Mutating a helical minibinder against bacterial S23 ribosomal protein

The binder covered a long, mostly helical surface of the bacterial S23 ribosomal protein. This surface had polar side chains at one end, a stretch of methionine, leucine and isoleucine in the middle, and a loop bearing phenylalanines, with glutamates nearby, toward the other end. All structures and binding effects described here came from prediction, not from measurement.

Target sequence: MQFQEAQHVLVYEFMSNELMSEKFFFEKLDVYQKSLGFAIDLCKVASNFHYKFSRIRDQLIGAGISVPLNIAEGSGRKFEKEKRSFYKISRTSLFECIPILEICLNLNLIDKSQHKDFRGRAEEISKMLNGLIRSLNIS

Starting binder, 71 residues with two main helices: NPKKESLIALTRIAQLILETLHKLRMRAYSKAGDQGYSPAEVAQILKNARKSYREKRAKLQKFLAEARQQQ

Backbone model:
Amino acid sequence: MQFQEAQHVLVYEFMSNELMSEKFFFEKLDVYQKSLGFAIDLCKVASNFHYKFSRIRDQLIGAGISVPLNIAEGSGRKFEKEKRSFYKISRTSLFECIPILEICLNLNLIDKSQHKDFRGRAEEISKMLNGLIRSLNIS
Amino acid sequence: NPKKESLIALTRIAQLILETLHKLRMRAYSKAGDQGYSPAEVAQILKNARKSYREKRAKLQKFLAEARQQQ
């Protein structure tokens, strides 16, 4: 294994260890943890794309990362309307991942098993986000 | 070099995640009193979070430097 491949493993392990850390506040939200894992796994997959696909890589990573970050932003807000706004942005970012993943599949950047996995996780997170939004006390 | 570029990109993505999470964590943890934590407990939570962040930041900076030195 070349030195660069060993370093990829170390960075992957670093990113995965964020899932193992002590959890407080928004970190206790199941939807946050699932969306963080989803985003990290997207980053791992996209990092292996040939550099000629760097634009689709960056778009997938950007959309994926926005999901957990907007959940965290909403959780930190005092007012329910602000919370809802961020949770809706998170949901929109999640839906953006779907057509990008379809393009990645058709370009053979991911295989059918990976596509099915990400698609199913996005559906689960979407349901959880809808529940989170419904839980808000907004008249 | 495609492998070098991929490693640099991955490491910078990890740095972005760390920086963003740190800011969100510090904001949330500073409000721990609203969750029933004492001022001493809040201070300790913040201290632990800062230490963890500094260690993780240094590790990623090292990974990035090593990635950039590759041929």

Each step mutated the baseline, meaning the best design up to that point. Residues belong to the binder unless marked as the target's.

1. The mutations p.Ile13Gln/p.Phe63Ile underperformed the starting design in silico. Ile13 in helix 1 had rested against target Ile61, and Phe63 in helix 2 against target Leu10 and Val11. The variant could not be placed reliably on the target. A polar amide at one site and a smaller side chain at the other may each have matched these nonpolar partners less well.

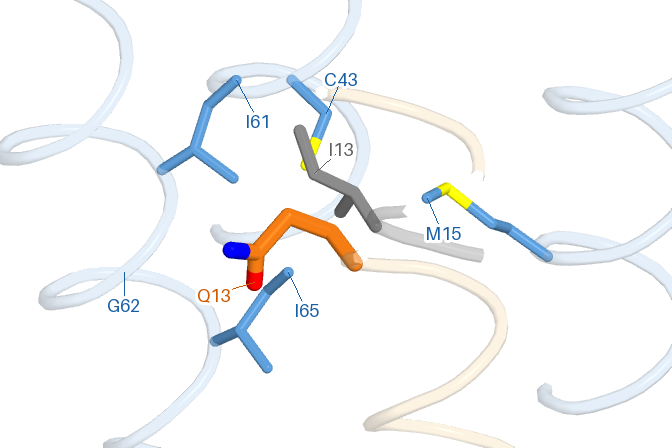
The p.Ile13Gln site is shown with the old side chain in gray, the new one in orange, and target residues including Met15, Ile61 and Ile65 in blue. Dashes in these pictures mark polar contacts in a single prediction; the text follows the consensus of the predictions, so the two can differ.

2. With p.Leu7Asn/p.Ile13Arg, the binder underperformed the baseline in silico. Leu7, early in helix 1, had lain against target Gln7 and His8, and Ile13 against target Ile61. No dependable complex emerged. Arginine's charge is costly to bury, and asparagine offers less nonpolar surface than leucine, so either could have contributed.

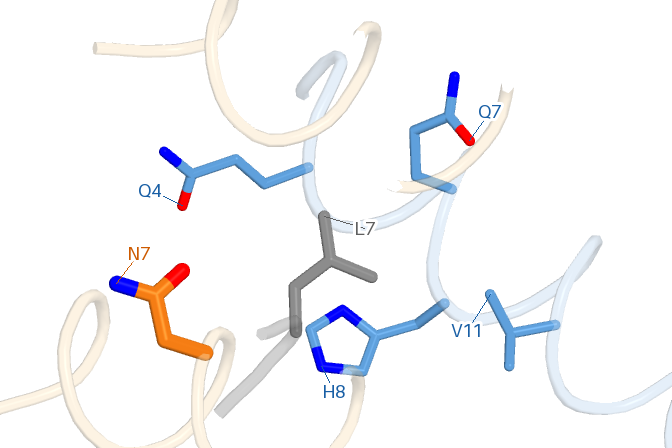
The p.Leu7Asn mutation, overlaid on the earlier design's pose, is shown with target Gln4, Gln7, His8 and Val11.

3. The mutation p.Thr20Lys outperformed the baseline in silico by a wide margin and was carried forward. Midway along helix 1, both threonine and lysine touched target Leu69, which lysine's longer hydrocarbon stem may have covered better. Elsewhere, Ser6 gained a hydrogen bond to target Asn48 and Leu18 met target Leu19, while Arg25 lost its salt bridge to target Glu18. These shifts did not fully explain so large a gain.

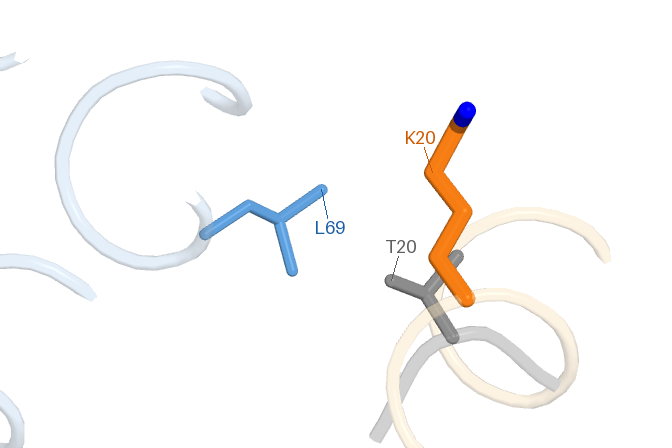
The p.Thr20Lys mutation is shown beside target Leu69.

4. Next came p.Tyr29Val/p.Lys56Ala, which greatly underperformed the baseline in silico. Tyr29 had contacted target Phe24 and Phe25 and hydrogen-bonded to target Glu27; valine kept only the first contact. In helix 2, alanine still touched target Phe14 but lacked lysine's salt bridge to target Glu22 and its hydrogen bond to the backbone of target Glu18. Losing polar links to this acidic region probably mattered.

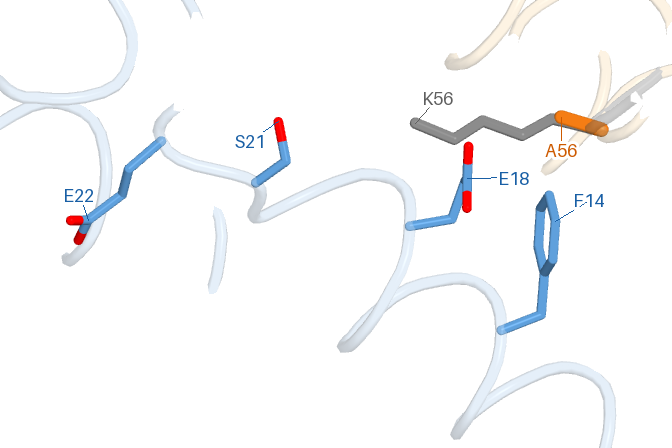
The p.Lys56Ala site appears with target Phe14, Glu18, Ser21 and Glu22.

5. The p.Lys3Leu/p.Ser6Glu variant underperformed in silico, leaving the baseline unchanged. At the start of helix 1, leucine preserved Lys3's contact with target Gln4 but not its salt bridge to target Glu5. Glu6 leaned on target Ser47, whereas serine had hydrogen-bonded to that residue's backbone and to target His8 and Asn48. Simple packing seemed a poor substitute for those polar interactions.

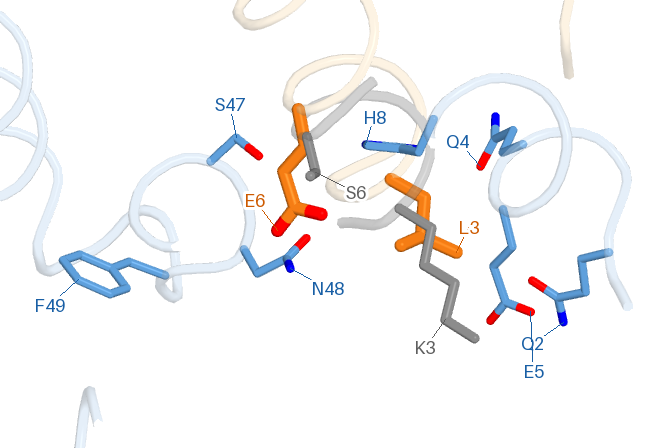
The p.Lys3Leu/p.Ser6Glu pair is drawn with target residues including Gln4, Glu5, His8, Ser47 and Asn48.

6. Combining p.Leu10Phe/p.Leu24Tyr gave a design that heavily underperformed the baseline in silico. Leu10 had nestled among target His8, Val11, Met15, Cys43 and Ser47, while Leu24 had met target Phe26, Leu69 and Glu73. The variant's position was uncertain, but bulky aromatic rings may have crowded either site.

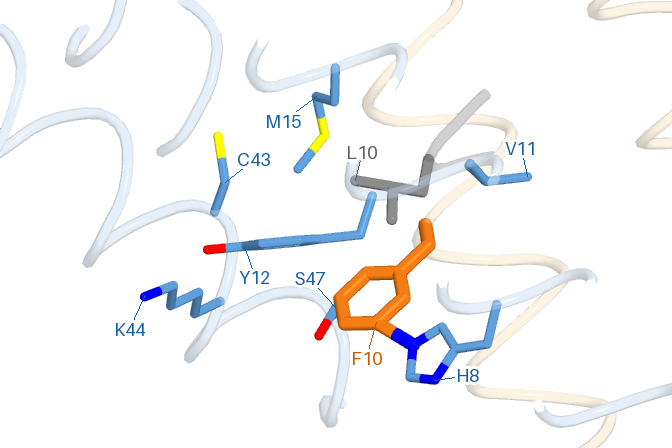
The p.Leu10Phe mutation is shown among target residues including His8, Val11, Met15 and Cys43.

7. The pair p.Leu7Glu/p.Ala14Ile underperformed the baseline in silico by a large margin. Leu7 had touched target Gln4, Gln7 and His8, and Ala14 had sat against target Met15. With no trustworthy model of the variant, the cause remained open: glutamate put charge at a packing position, and branched isoleucine may not have fitted where a methyl group had.

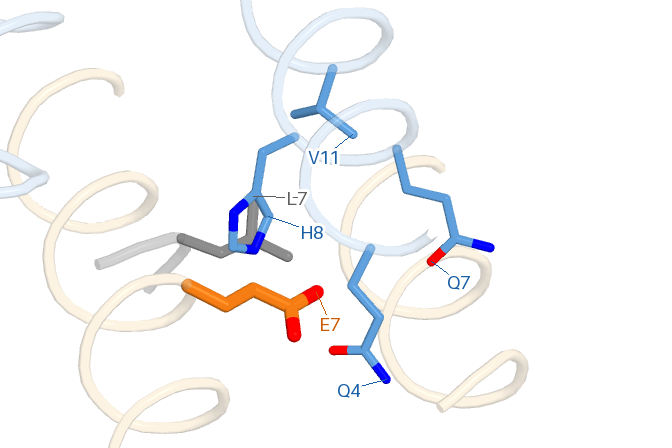
The p.Leu7Glu site appears with target Gln4, Gln7, His8 and Val11.

8. Carrying p.Lys3Glu/p.Gln35Asp, the binder strongly underperformed the baseline in silico. Glu3 lost lysine's salt bridge to target Glu5 and only grazed target Met1, Gln4 and His8. At the far end of helix 1, Asp35 retained glutamine's contact with target Phe25. Charge reversal near a target glutamate was a plausible cause, although an acid beside an aromatic ring could also have been costly.

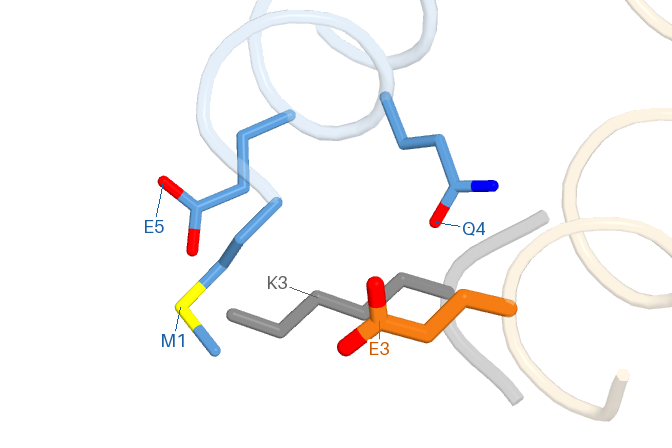
The p.Lys3Glu mutation is drawn with target Met1, Gln4 and Glu5.

9. With p.Leu24Ser/p.Lys59Arg, the design outperformed the baseline in silico and replaced it. Serine gave up leucine's packing against target Phe26, Leu69 and Glu73, and only brushed target Leu69 and Ala72. In helix 2, Arg59 kept lysine's contact with target Phe14 and added a salt bridge to target Glu18. That bridge may have outweighed the lost packing, but neither mutation was tested alone.

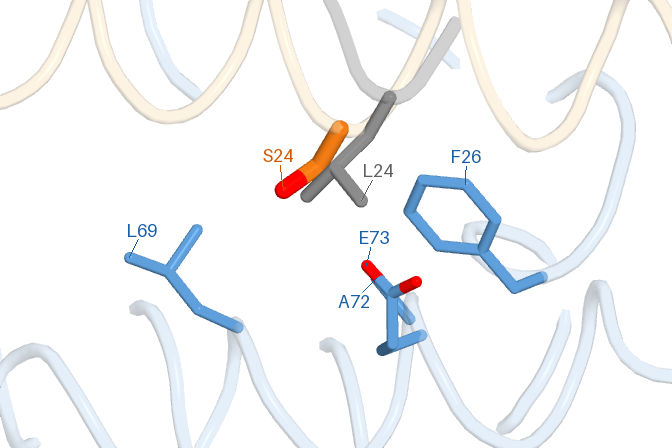
The p.Leu24Ser site is shown with target Phe26, Leu69, Ala72 and Glu73.

10. The mutations p.Arg25Glu/p.Asp34Trp greatly underperformed the new baseline in silico. In helix 1, Arg25 had touched target Glu22 and formed a salt bridge with target Glu27, and Asp34 had lain against target Lys78. The prediction settled on no reliable arrangement. Glu25 might have been repelled by the target's glutamates, while Trp34 removed a negative charge from beside a lysine.

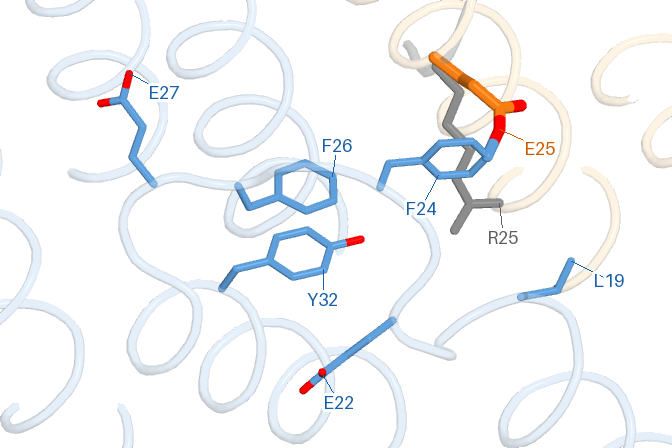
The p.Arg25Glu mutation appears with target residues including Glu22, Phe26 and Glu27.

11. In this step, p.Leu7Thr/p.Leu21Tyr underperformed the baseline in silico by a wide margin. Leu7 had contacted target Gln7 and His8, with a backbone hydrogen bond to the latter, and Leu21 had met target Leu19 and Leu36. The new contacts could not be assigned with confidence. Threonine is shorter than leucine and less suited to a helix, and tyrosine may have been too large or polar between two leucines.

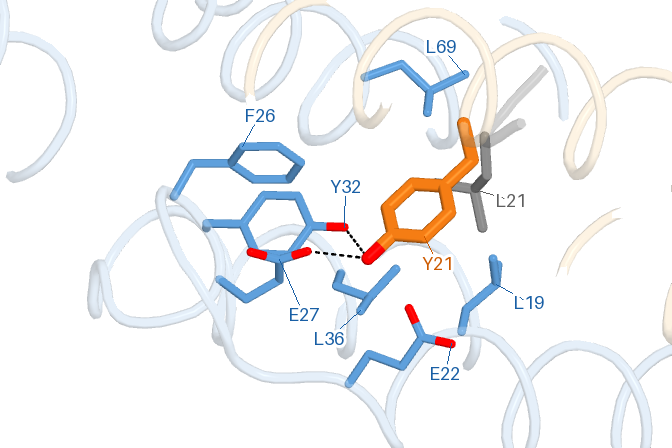
The p.Leu21Tyr site is drawn with target residues including Leu19, Phe26, Leu36 and Leu69.

12. The p.Thr11Val/p.Ile13His variant heavily underperformed the baseline in silico. Thr11 had scarcely reached target Val11, whereas Ile13 had fitted against target Cys43, Ser47 and Ile61. No convincing complex was obtained. Histidine's polar ring was the likelier cause, in keeping with the glutamine and arginine variants, though all three carried a second mutation.

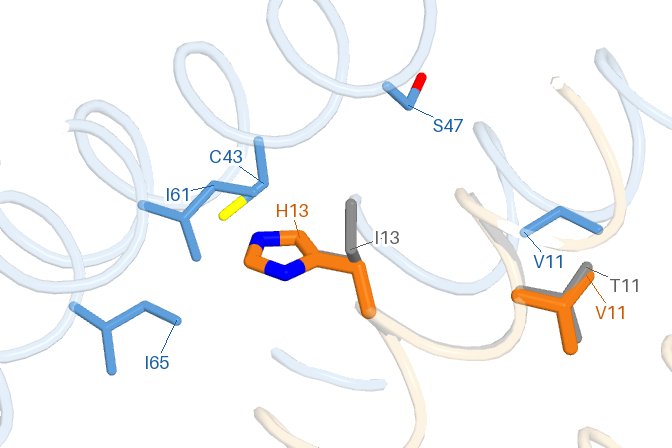
The p.Thr11Val/p.Ile13His pair, overlaid on the earlier design's pose, is shown with target Val11, Cys43, Ser47, Ile61 and Ile65.

13. Introducing p.Leu7Lys/p.Leu21Ile produced a binder that strongly underperformed the baseline in silico. Leu7 had adjoined target Gln7 and His8, and Leu21 target Leu19 and Leu36; where their replacements sat was unclear. Lysine added charge at a packing site. Isoleucine kept the nonpolar character, but its branch nearer the backbone could have altered the fit.

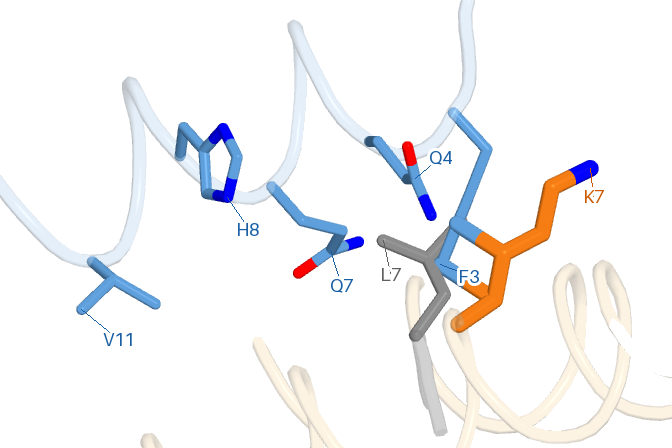
The p.Leu7Lys mutation appears with target Phe3, Gln4, Gln7, His8 and Val11.

14. The combination p.Gln35Val/p.Ile45Met greatly underperformed the baseline in silico. Gln35 and Ile45, one from each helix, had touched the target's loop at Phe25 and Phe24, respectively. The variant lacked a dependable placement. Since both replacements could in principle pack against aromatic rings, the old contacts did not explain the size of the loss.

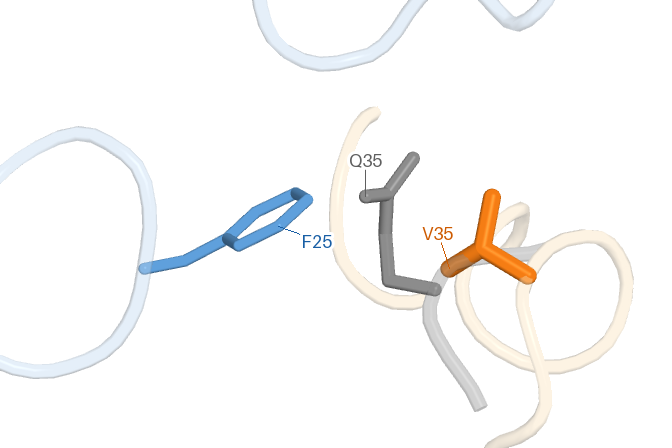
The p.Gln35Val mutation, overlaid on the earlier design's pose, is shown beside target Phe25.

15. With p.Ile17Trp/p.Arg25Tyr, the design underperformed the baseline in silico by a large margin. Ile17 had sat mid-interface among target Leu19, Cys43 and Ile65, and Arg25 had paired with target Glu27. The modelled complex was too uncertain to interpret. Tryptophan may have overfilled the central site, and tyrosine could not have supplied arginine's salt bridge.

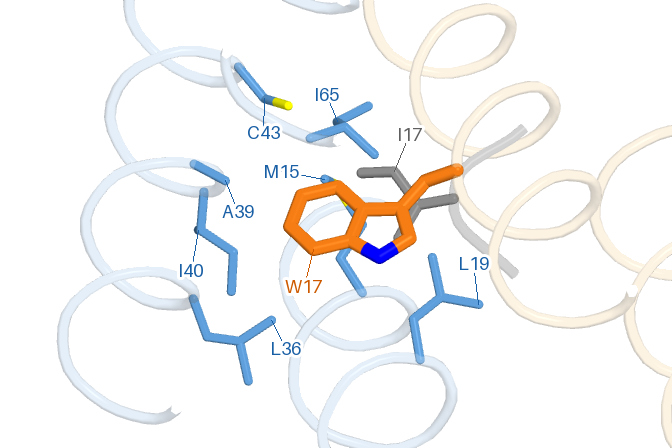
The p.Ile17Trp site is drawn with target residues including Met15, Leu19, Cys43 and Ile65.

16. The pair p.Ser24Val/p.Lys31Arg outperformed the baseline in silico, and both mutations were kept. Where serine had made little contact, valine rested against target Phe26 and Ala72. Arg31 gained packing against target Arg77, although, as with lysine, their like charges lay close. Leu21 also exchanged target Leu36 for target Phe26 and Leu69. Fuller nonpolar packing may have helped, but the two mutations' shares could not be separated.

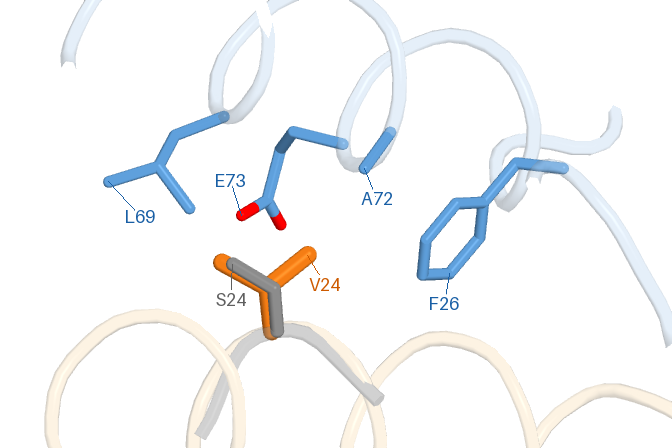
The p.Ser24Val mutation is shown with target Phe26, Leu69, Ala72 and Glu73.

17. The mutations p.Val24Leu/p.Gln35Asp heavily underperformed that baseline in silico. Leucine reached target Leu69, Ala72 and Glu73 but lost valine's contact with target Phe26. Asp35 still touched target Phe25, while Arg31 and Asp34 parted from target Arg77 and Lys78. Leu24 had been present in earlier baselines and Asp35 had also accompanied the large loss in step 8, which cast suspicion on the aspartate without isolating it.

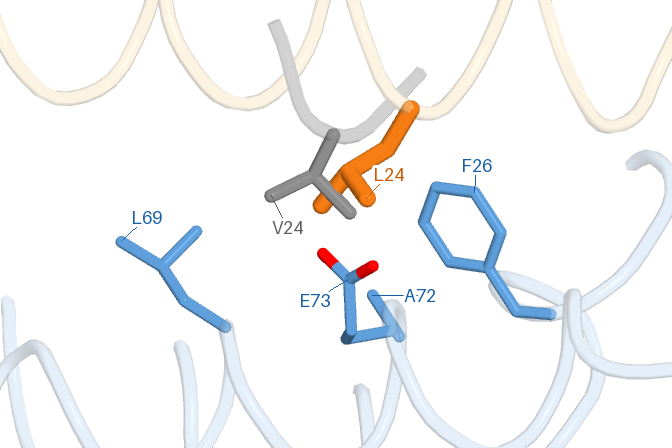
The p.Val24Leu site appears with target Phe26, Leu69, Ala72 and Glu73.

The best design overall came from step 16. It differed from the start by p.Thr20Lys/p.Leu24Val/p.Lys31Arg/p.Lys59Arg, far outperformed it in silico, and had a confidently predicted interface.

Final binder sequence: NPKKESLIALTRIAQLILEKLHKVRMRAYSRAGDQGYSPAEVAQILKNARKSYREKRARLQKFLAEARQQQ

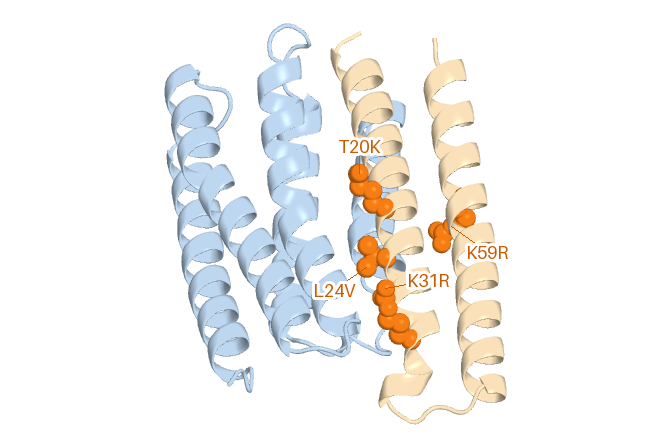
The whole final complex is shown with the target in pale blue, the binder in pale orange, and side chains that differ from the start as orange spheres.

Against this target, the predictions favored an aliphatic face on helix 1. Leu7, Leu10, Ile13, Ala14, Ile17 and Leu21 covered a strip that included target His8, Val11, Met15, Ile61, Ile65 and Leu69. Lys20, against target Leu69, was the only substitution whose benefit was isolated, and the best design paired it with a compact valine at position 24. Phe63 extended the nonpolar contact from helix 2, while Tyr29, Gln35 and Ile45 met the target's Phe24 and Phe25.

Around that face, the predictions favored basic side chains opposite the target's glutamates: Lys3 with target Glu5, Arg25 with target Glu27, Arg27 with target Glu73, Lys56 with target Glu22, and Arg59 with target Glu18. They also favored a small hydrogen-bonding residue at position 6. Judging from paired mutations, they argued against polar or charged residues at 7 and 13, aromatic rings at 10, 17 and 21, shortened side chains at 29 and 56, and acids at 3, 6, 25 and 35.